The starting design is an antibody Fv lying across strands and a helix of a Rap1a immunity protein domain-containing protein from Comamonas.

Target: MKTFISILMLLACGAVAAQPAPKLNERLLRAALEDSLKDADSAKFKNIRYKPSEVGLWKMCGQVNAKNGYGAYSGFERFIGFAIKNQGEPLQYLVLSIGEAAESLCAKDGLN

Starting design: VH: EVQLQQSGPELVKPGASVKISCKASGYTFTEYHMNWMKQSPEKSLEWIGEINPENGETTDNQKFKAKATLTVDKSSSTAYMQLKSLTSEDSAVYYCARDLGAYWGQGTSVTVSS VL: DIVLTQSPASLAVSLGQRATISCRASESNKYFQGKAIQWYQQKPGQPPKVLIYAASILKSGVPARFSGSGSGTDFSLNIHPVEEDDIAMYFCQQDGIDSLTFGGGTKLEIK

The predicted pose of the binder on its target:
Amino acid sequence: MKTFISILMLLACGAVAAQPAPKLNERLLRAALEDSLKDADSAKFKNIRYKPSEVGLWKMCGQVNAKNGYGAYSGFERFIGFAIKNQGEPLQYLVLSIGEAAESLCAKDGLN
Amino acid sequence: EVQLQQSGPELVKPGASVKISCKASGYTFTEYHMNWMKQSPEKSLEWIGEINPENGETTDNQKFKAKATLTVDKSSSTAYMQLKSLTSEDSAVYYCARDLGAYWGQGTSVTVSS
Amino acid sequence: DIVLTQSPASLAVSLGQRATISCRASESNKYFQGKAIQWYQQKPGQPPKVLIYAASILKSGVPARFSGSGSGTDFSLNIHPVEEDDIAMYFCQQDGIDSLTFGGGTKLEIK
């Protein structure tokens, strides 16, 4: 009886530690960038990487390229932020930094 | 589940050294930085420094650079902090914490007494 | 280093009322768009527990009566309605690239 109960508790606990990151939703990510970019609707993304921080929270790094104030794409820049997905809640993104600081922070976490 | 288990309380004399351990379980030890904090009764929390367990590189608060040495043992998934030349001002509770501070050890009380 | 000044140092609030704790940074954290503030709760004999990430993101499992707001240099933690379980110390904390700093703490008591 003890071994059977322990096996069940291990199975329940083990599943929580390895939750996969949510599937990328670019529309929501563009929305999270509206205050950081001149033209967030034009944003293109690549190299999106995730690192679990806790259940429902991932540190997120990637690259973004959006039109500047002159309507031109000027190249991809690194960004760092979070993906947040709590059970029963909508997916959210928060972008914390774009550019050189994000390059350093993403490299420090092995997410470049 | 992520756990950080710290070593037990220390009662030591002035001038001595102490080495506090922080054993990690429930995650890949080398993938997350380990931070150390000091909390004294008369002061808020102070950050001592952080260590990258993958390569042993540290970022130290200048205030604690001569006081604290941070190390890791990858094979045992354990971080260490050595405090040296102890004075009564070093009497505090010391914490290890992973990355963003969601996971803290239980704390290690250090009392420096003659 | 960015210095965090919390106010008040001590706060007594009646059950069911609103508690507001302020955290002022000596300068904006340009690396995190002025959002790199965590809020912690600490009860006696326990390690600090994070309530809020990045000024406003509620940690999973933290009651919705806790909320955080602010950016740049002025941040606040709100508790509404205050319950007896909220008697604790509260700290703000700021991430930097090469440093971490904490506010001096605020003791919340029930009137």

Binder residues carry H: (heavy) or L: (light), target residues have no prefix, and numbering is sequential along each chain. The heavy chain meets Lys51, Lys59 and Lys108, while the light chain covers hydrophobic Ile84, Leu96 and Leu105. Both touch Glu54. Every structure and binding effect here comes from computation, not experiment. Each trial modifies the template, the best design so far.

## Trial 1

Problem: H:Tyr32 rests against Lys51 and Pro52 and hydrogen-bonds to the Pro52 backbone; L:Ile37 has no stable target contact. Might H:Tyr32Phe with L:Ile37Leu bind more poorly?

Solution: Yes, poorer binding is expected, and the template stays. No reliable pose emerges. Losing the tyrosine hydroxyl may matter, though neither substitution is tested alone.

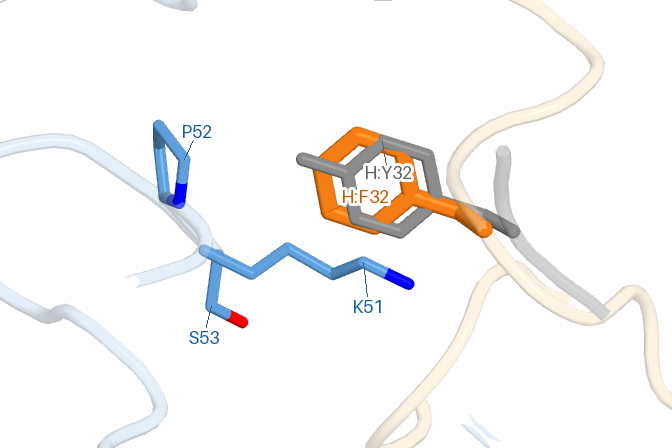
H:Tyr32Phe near Lys51, Pro52 and Ser53, with the old side chain gray, the new orange and target residues blue. These views use one predicted model apiece and draw its polar contacts as dashes; some don't hold up in repeat predictions, and the text doesn't count them.

## Trial 2

Problem: L:Gln33 hydrogen-bonds to Ser36. Rank L:Gln33Arg plus H:Tyr32Phe against the template: which should bind more strongly?

Solution: The template is predicted stronger and stays. The variant's pose is again uncertain, but suspicion falls on H:Tyr32Phe, common to both losses.

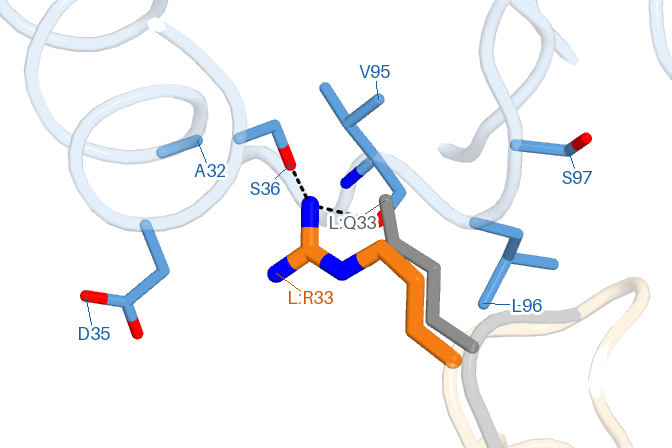
L:Gln33Arg near Asp35, Ser36 and Leu96.

## Trial 3

Problem: H:His33 lies against Lys108. Is H:His33Arg, with L:Gln33Gly removing the Ser36 bond, bad news for binding?

Solution: Neither good nor bad, by prediction; the template stays. H:Arg33 forms a salt bridge with Asp109 but approaches positive Lys59 and Lys108, and L:Gly33 grazes Leu96. The pose shifts and H:Asp99 loses its Lys59 bridge, so gains and losses may cancel.

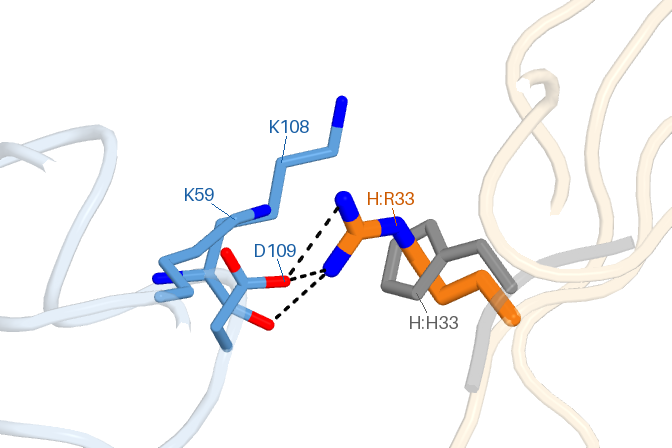
H:His33Arg among Lys59, Lys108 and Asp109.

## Trial 4

Problem: H:Asp99 bridges to Lys59 but sits near negative Asp109; L:Ser60 brushes Val55 and Asn86. Might H:Asp99Ile with L:Ser60Met weaken binding?

Solution: No; predicted binding improves, and this becomes the template. L:Met60 settles against Val55 and Asn86. H:Ile99 makes no lasting contact, but neighbouring H:Leu100 gains Lys51, Ser53 and Lys59. Added packing and less repulsion plausibly outweigh the lost bridge.

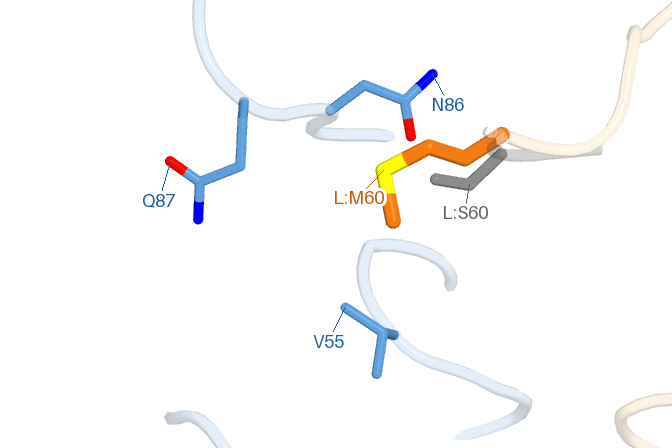
L:Ser60Met beside Val55, Asn86 and Gln87.

## Trial 5

Problem: H:Tyr32 holds Lys51 and the Pro52 backbone, and H:His33 touches Lys108. Which should bind more strongly, H:Tyr32Leu with H:His33Tyr, or the template?

Solution: The template is predicted far stronger and stays. Without a trustworthy pose, contacts cannot explain the gap, though leucine cannot supply tyrosine's side-chain hydrogen bond.

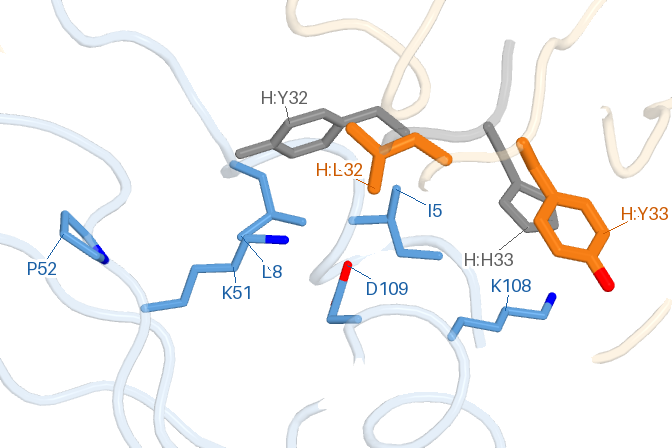
H:Tyr32Leu and H:His33Tyr with Lys51, Pro52, Lys108 and Asp109.

## Trial 6

Problem: L:Gln33 now leans on Leu96, and the L:Ile97 backbone hydrogen-bonds to Lys108. Is L:Gln33Lys with L:Ile97Val bad news?

Solution: No, modelled binding is about the same, and the template stays. Both contacts survive, and H:His33 adds a bond to the Lys108 backbone. Lysine's long stem probably substitutes for glutamine's, while a backbone bond needs no particular side chain.

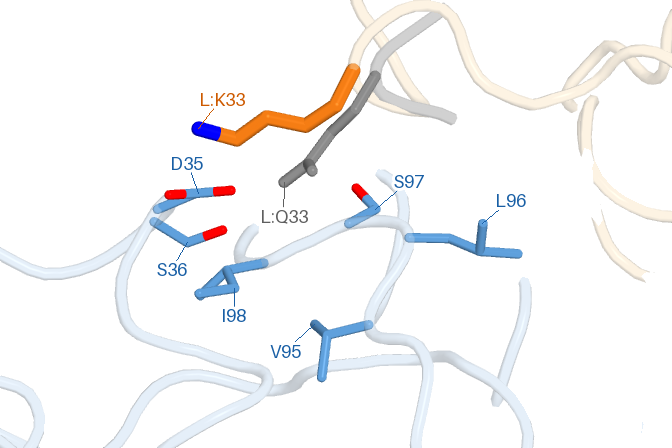
L:Gln33Lys near Asp35, Ser36 and Leu96.

## Trial 7

Problem: H:His33 still meets Lys108, while L:Gly34 has no consistent target contact. Might H:His33Arg with L:Gly34Asn bind more poorly?

Solution: No; it is expected to bind better, and both substitutions carry forward. H:Arg33 bridges to Asp109 and, despite their like charges, lies along Lys108 and bonds to its backbone. L:Asn34 gains no contact, making arginine the likelier contributor. Unlike in trial 3, there is no H:Asp99 bridge to lose and L:Gln33 is retained, which may explain the difference.

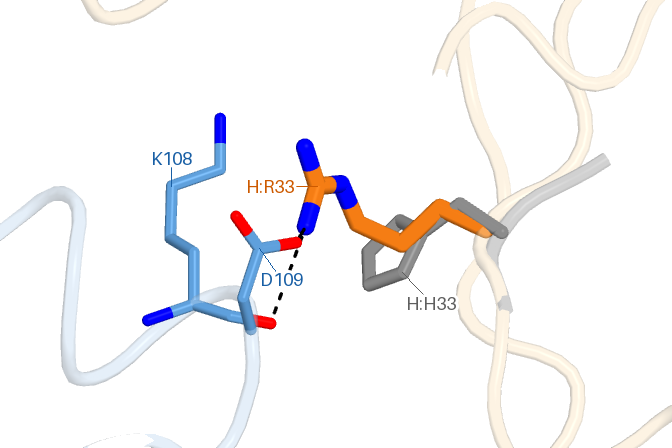
H:His33Arg beside Lys108 and Asp109.

## Trial 8

Problem: H:Glu31 bonds to Lys51 through its own backbone, and H:Ile99 lacks a steady partner. Rank H:Glu31Leu plus H:Ile99Glu against the template.

Solution: The variant is predicted stronger and becomes the template. H:Leu31 keeps the backbone bond, and H:Glu99 bridges to both Lys51 and Lys59, where the shorter aspartate reached only Lys59. This probably offsets nearby Asp109 and the contacts that H:Arg33 and H:Leu100 give up.

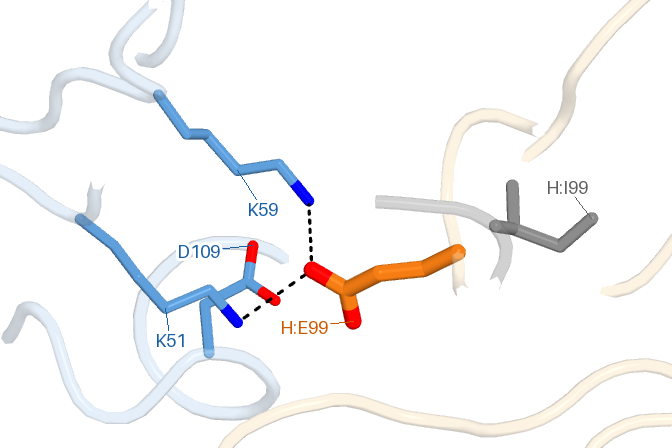
H:Ile99Glu among Lys51, Lys59 and Asp109.

## Trial 9

Problem: L:Phe32 covers Leu96 and Leu105, and L:Lys59 lies against Glu54. Is L:Phe32Leu with L:Lys59Asn bad news?

Solution: Yes, predicted binding weakens, so the template stays. Both smaller side chains only skim their partners, and L:Ala54 loses its packing against Phe82. Either site may need the longer reach.

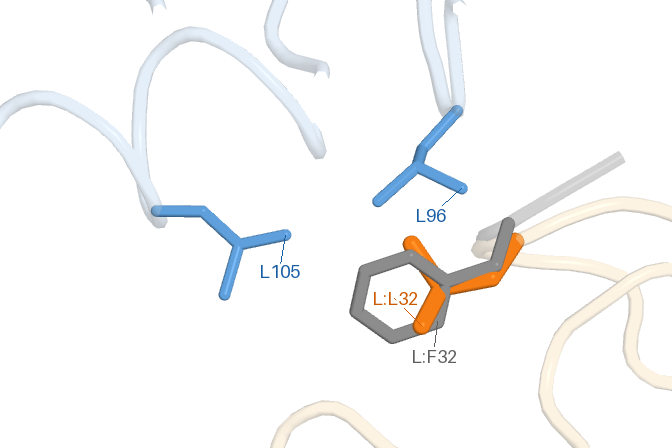
L:Phe32Leu beside Leu96 and Leu105.

## Trial 10

Problem: H:Ala102 scarcely reaches Ser53 and Glu54; L:Ile57 sits on Phe82, Ile84 and Leu94. Might H:Ala102Phe with L:Ile57Phe bind more poorly?

Solution: No; better binding is predicted, and this becomes the template. H:Phe102 presses against Glu54 and Leu57, while L:Phe57 keeps Ile84 and Leu94. H:Tyr103 replaces L:Tyr53 in hydrogen-bonding to Glu54. The rings plausibly fill spare room, despite some lost contact with Phe82, but their contributions cannot be separated.

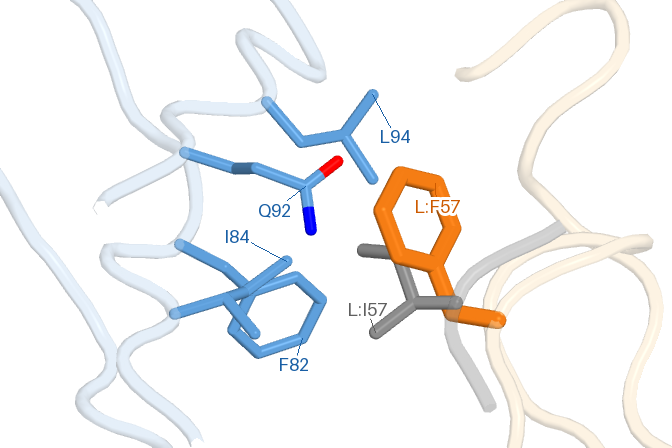
L:Ile57Phe among Phe82, Ile84, Gln92 and Leu94.

## Trial 11

Problem: H:Tyr32 engages Lys51 and Pro52, and H:Leu100 rests on Lys59 and Phe82. Which should bind more strongly, the template or H:Tyr32Thr with H:Leu100Pro?

Solution: The template stays, by a large predicted margin. H:Thr32 hardly reaches its partners, H:Pro100 meets Ser53 instead, and H:Glu99 loses its Lys51 bridge. The missing ring, proline's backbone constraint, or both may be responsible.

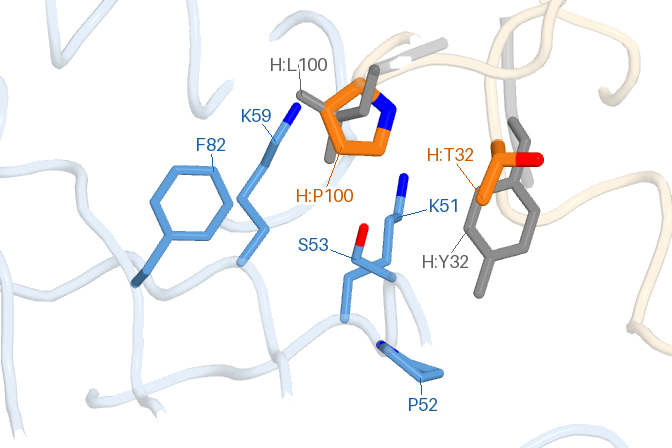
H:Leu100Pro and H:Tyr32Thr with Lys51, Pro52, Ser53, Lys59 and Phe82.

## Trial 12

Problem: H:Thr59 grazes Lys108, and H:Glu99 pairs with Lys51 and Lys59. Is H:Thr59Tyr with H:Glu99Tyr bad news?

Solution: Yes, computed binding is far weaker, and the template stays. H:Tyr59 gains packing against Lys108, but H:Tyr99 merely brushes Lys59. Both bridges vanish, which may be especially costly with positive H:Arg33 near the lysines.

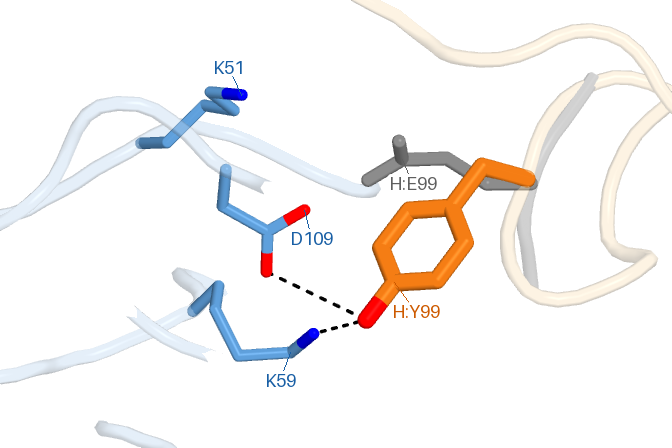
H:Glu99Tyr among Lys51, Lys59 and Asp109.

## Trial 13

Problem: H:Phe102 contacts Glu54 and Leu57, and H:Tyr103 hydrogen-bonds to Glu54. Might H:Phe102Met with H:Tyr103Arg weaken binding?

Solution: Yes, much poorer binding is expected; the template stays. H:Met102 finds no stable contact, and H:Arg103 only skims Glu54 despite its opposite charge. Flexible chains seem to cover this surface less well than rings.

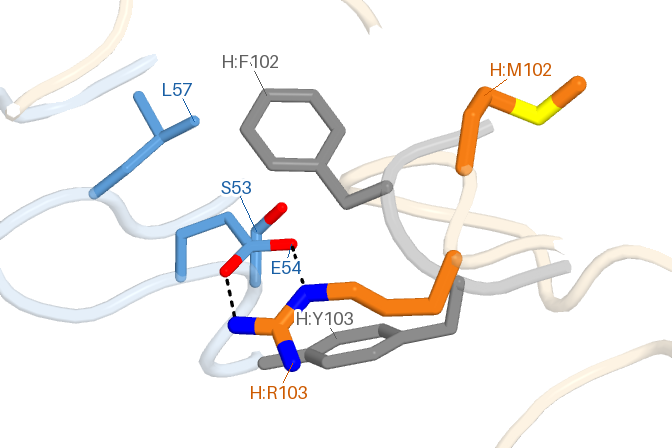
H:Phe102Met and H:Tyr103Arg near Ser53, Glu54 and Leu57.

## Trial 14

Problem: L:Ala54 just reaches Leu94, and H:Tyr32 holds Lys51 and Pro52. Rank L:Ala54Ile plus H:Tyr32Val against the template.

Solution: The template is modelled as far stronger and stays. L:Ile54 nestles against Phe82 and Leu94, but H:Val32 loses contact, and the bridges from H:Glu50 to Lys108 and H:Glu99 to Lys51 break. Losing tyrosine could mask any benefit from isoleucine.

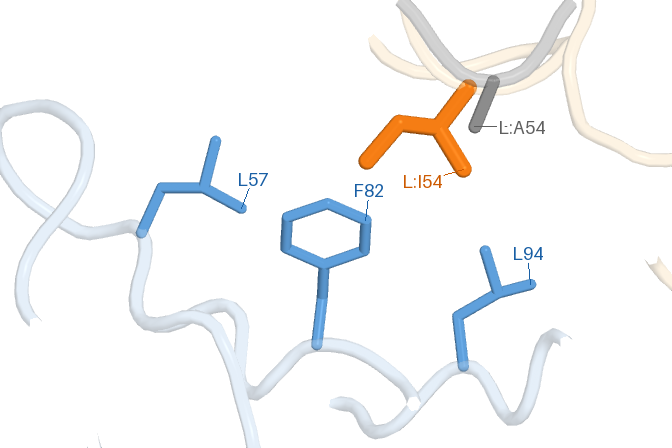
L:Ala54Ile among Leu57, Phe82 and Leu94.

## Trial 15

Problem: The H:Leu31 backbone bonds to Lys51, and L:Phe32 spans Leu96, Ser97 and Leu105. Is H:Leu31Gln with L:Phe32Arg bad news?

Solution: Yes, weaker binding is predicted, and the template stays. H:Gln31 keeps its bond, but L:Arg32 only brushes Leu96 and Ser97, and L:Tyr31 loses its backbone bond to Ser97. A charged side chain probably suits this leucine patch poorly.

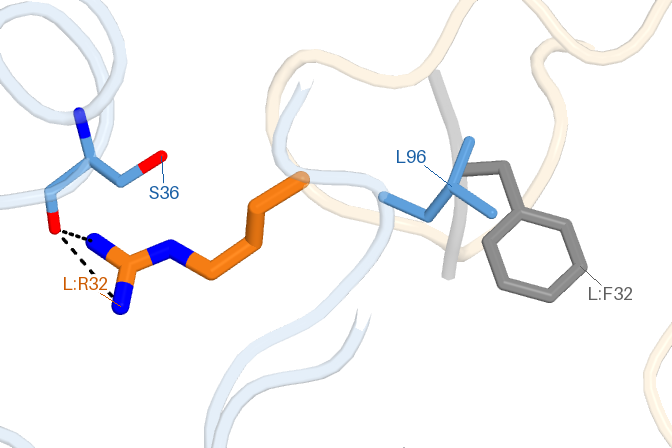
L:Phe32Arg near Ser36 and Leu96, with the old binder laid onto the new pose.

## Trial 16

Problem: L:Lys59 bridges to Glu54; L:Ile97 touches Ala101 and Leu105 and bonds through its backbone to Lys108. Might L:Lys59Arg with L:Ile97Arg bind more poorly?

Solution: No; similar binding is expected, so the template stays. L:Arg59 preserves the bridge, and L:Arg97 keeps the backbone bond while losing the packing, suggesting that this packing is dispensable.

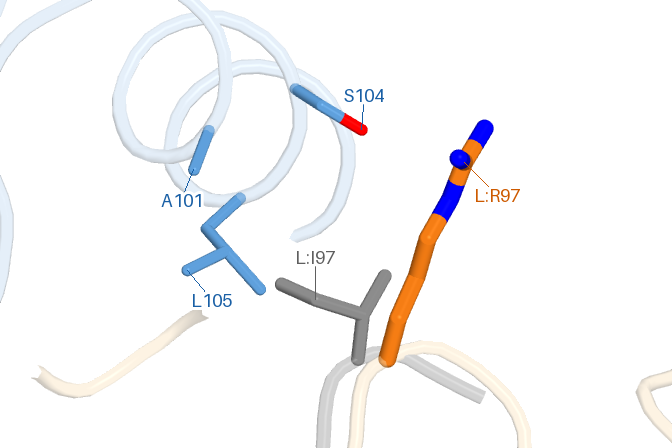
L:Ile97Arg near Ala101, Ser104 and Leu105.

## The resulting design

The best design comes from trial 10 and is predicted to bind far better than the start, with a confidently modelled interface. It carries H:Glu31Leu, H:His33Arg, H:Asp99Glu, H:Ala102Phe, L:Gly34Asn, L:Ile57Phe and L:Ser60Met.

Final design: VH: EVQLQQSGPELVKPGASVKISCKASGYTFTLYRMNWMKQSPEKSLEWIGEINPENGETTDNQKFKAKATLTVDKSSSTAYMQLKSLTSEDSAVYYCARELGFYWGQGTSVTVSS VL: DIVLTQSPASLAVSLGQRATISCRASESNKYFQNKAIQWYQQKPGQPPKVLIYAASFLKMGVPARFSGSGSGTDFSLNIHPVEEDDIAMYFCQQDGIDSLTFGGGTKLEIK

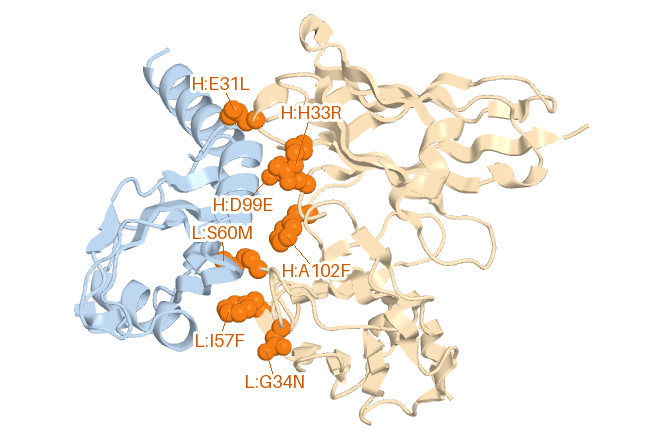
The final complex, with the target pale blue, the binder pale orange and side chains differing from the start as orange spheres.

Because substitutions come in pairs, preferences at single positions are inferences. At the charged patch, the predictions favor complementary side chains with enough reach: H:Glu99 for Lys51 and Lys59, and H:Arg33 for Asp109, alongside the unvaried H:Glu50 at Lys108. Glu54 accepts either L:Lys59 or L:Arg59.

Elsewhere they favor rings and hydrophobic bulk: H:Tyr32 with its hydroxyl at Pro52, H:Phe102 and H:Tyr103 around Glu54, L:Phe32 on Leu96 and Leu105, L:Phe57 on Ile84 and Leu94, H:Leu100 on Phe82, and L:Met60 by Asn86. H:Leu31 and L:Ile97, which bond through their backbones, look more tolerant.

The predictions discourage replacing H:Tyr32, shrinking or charging L:Phe32, trading the rings at Glu54 for flexible chains, and giving up the salt bridges of H:Glu99.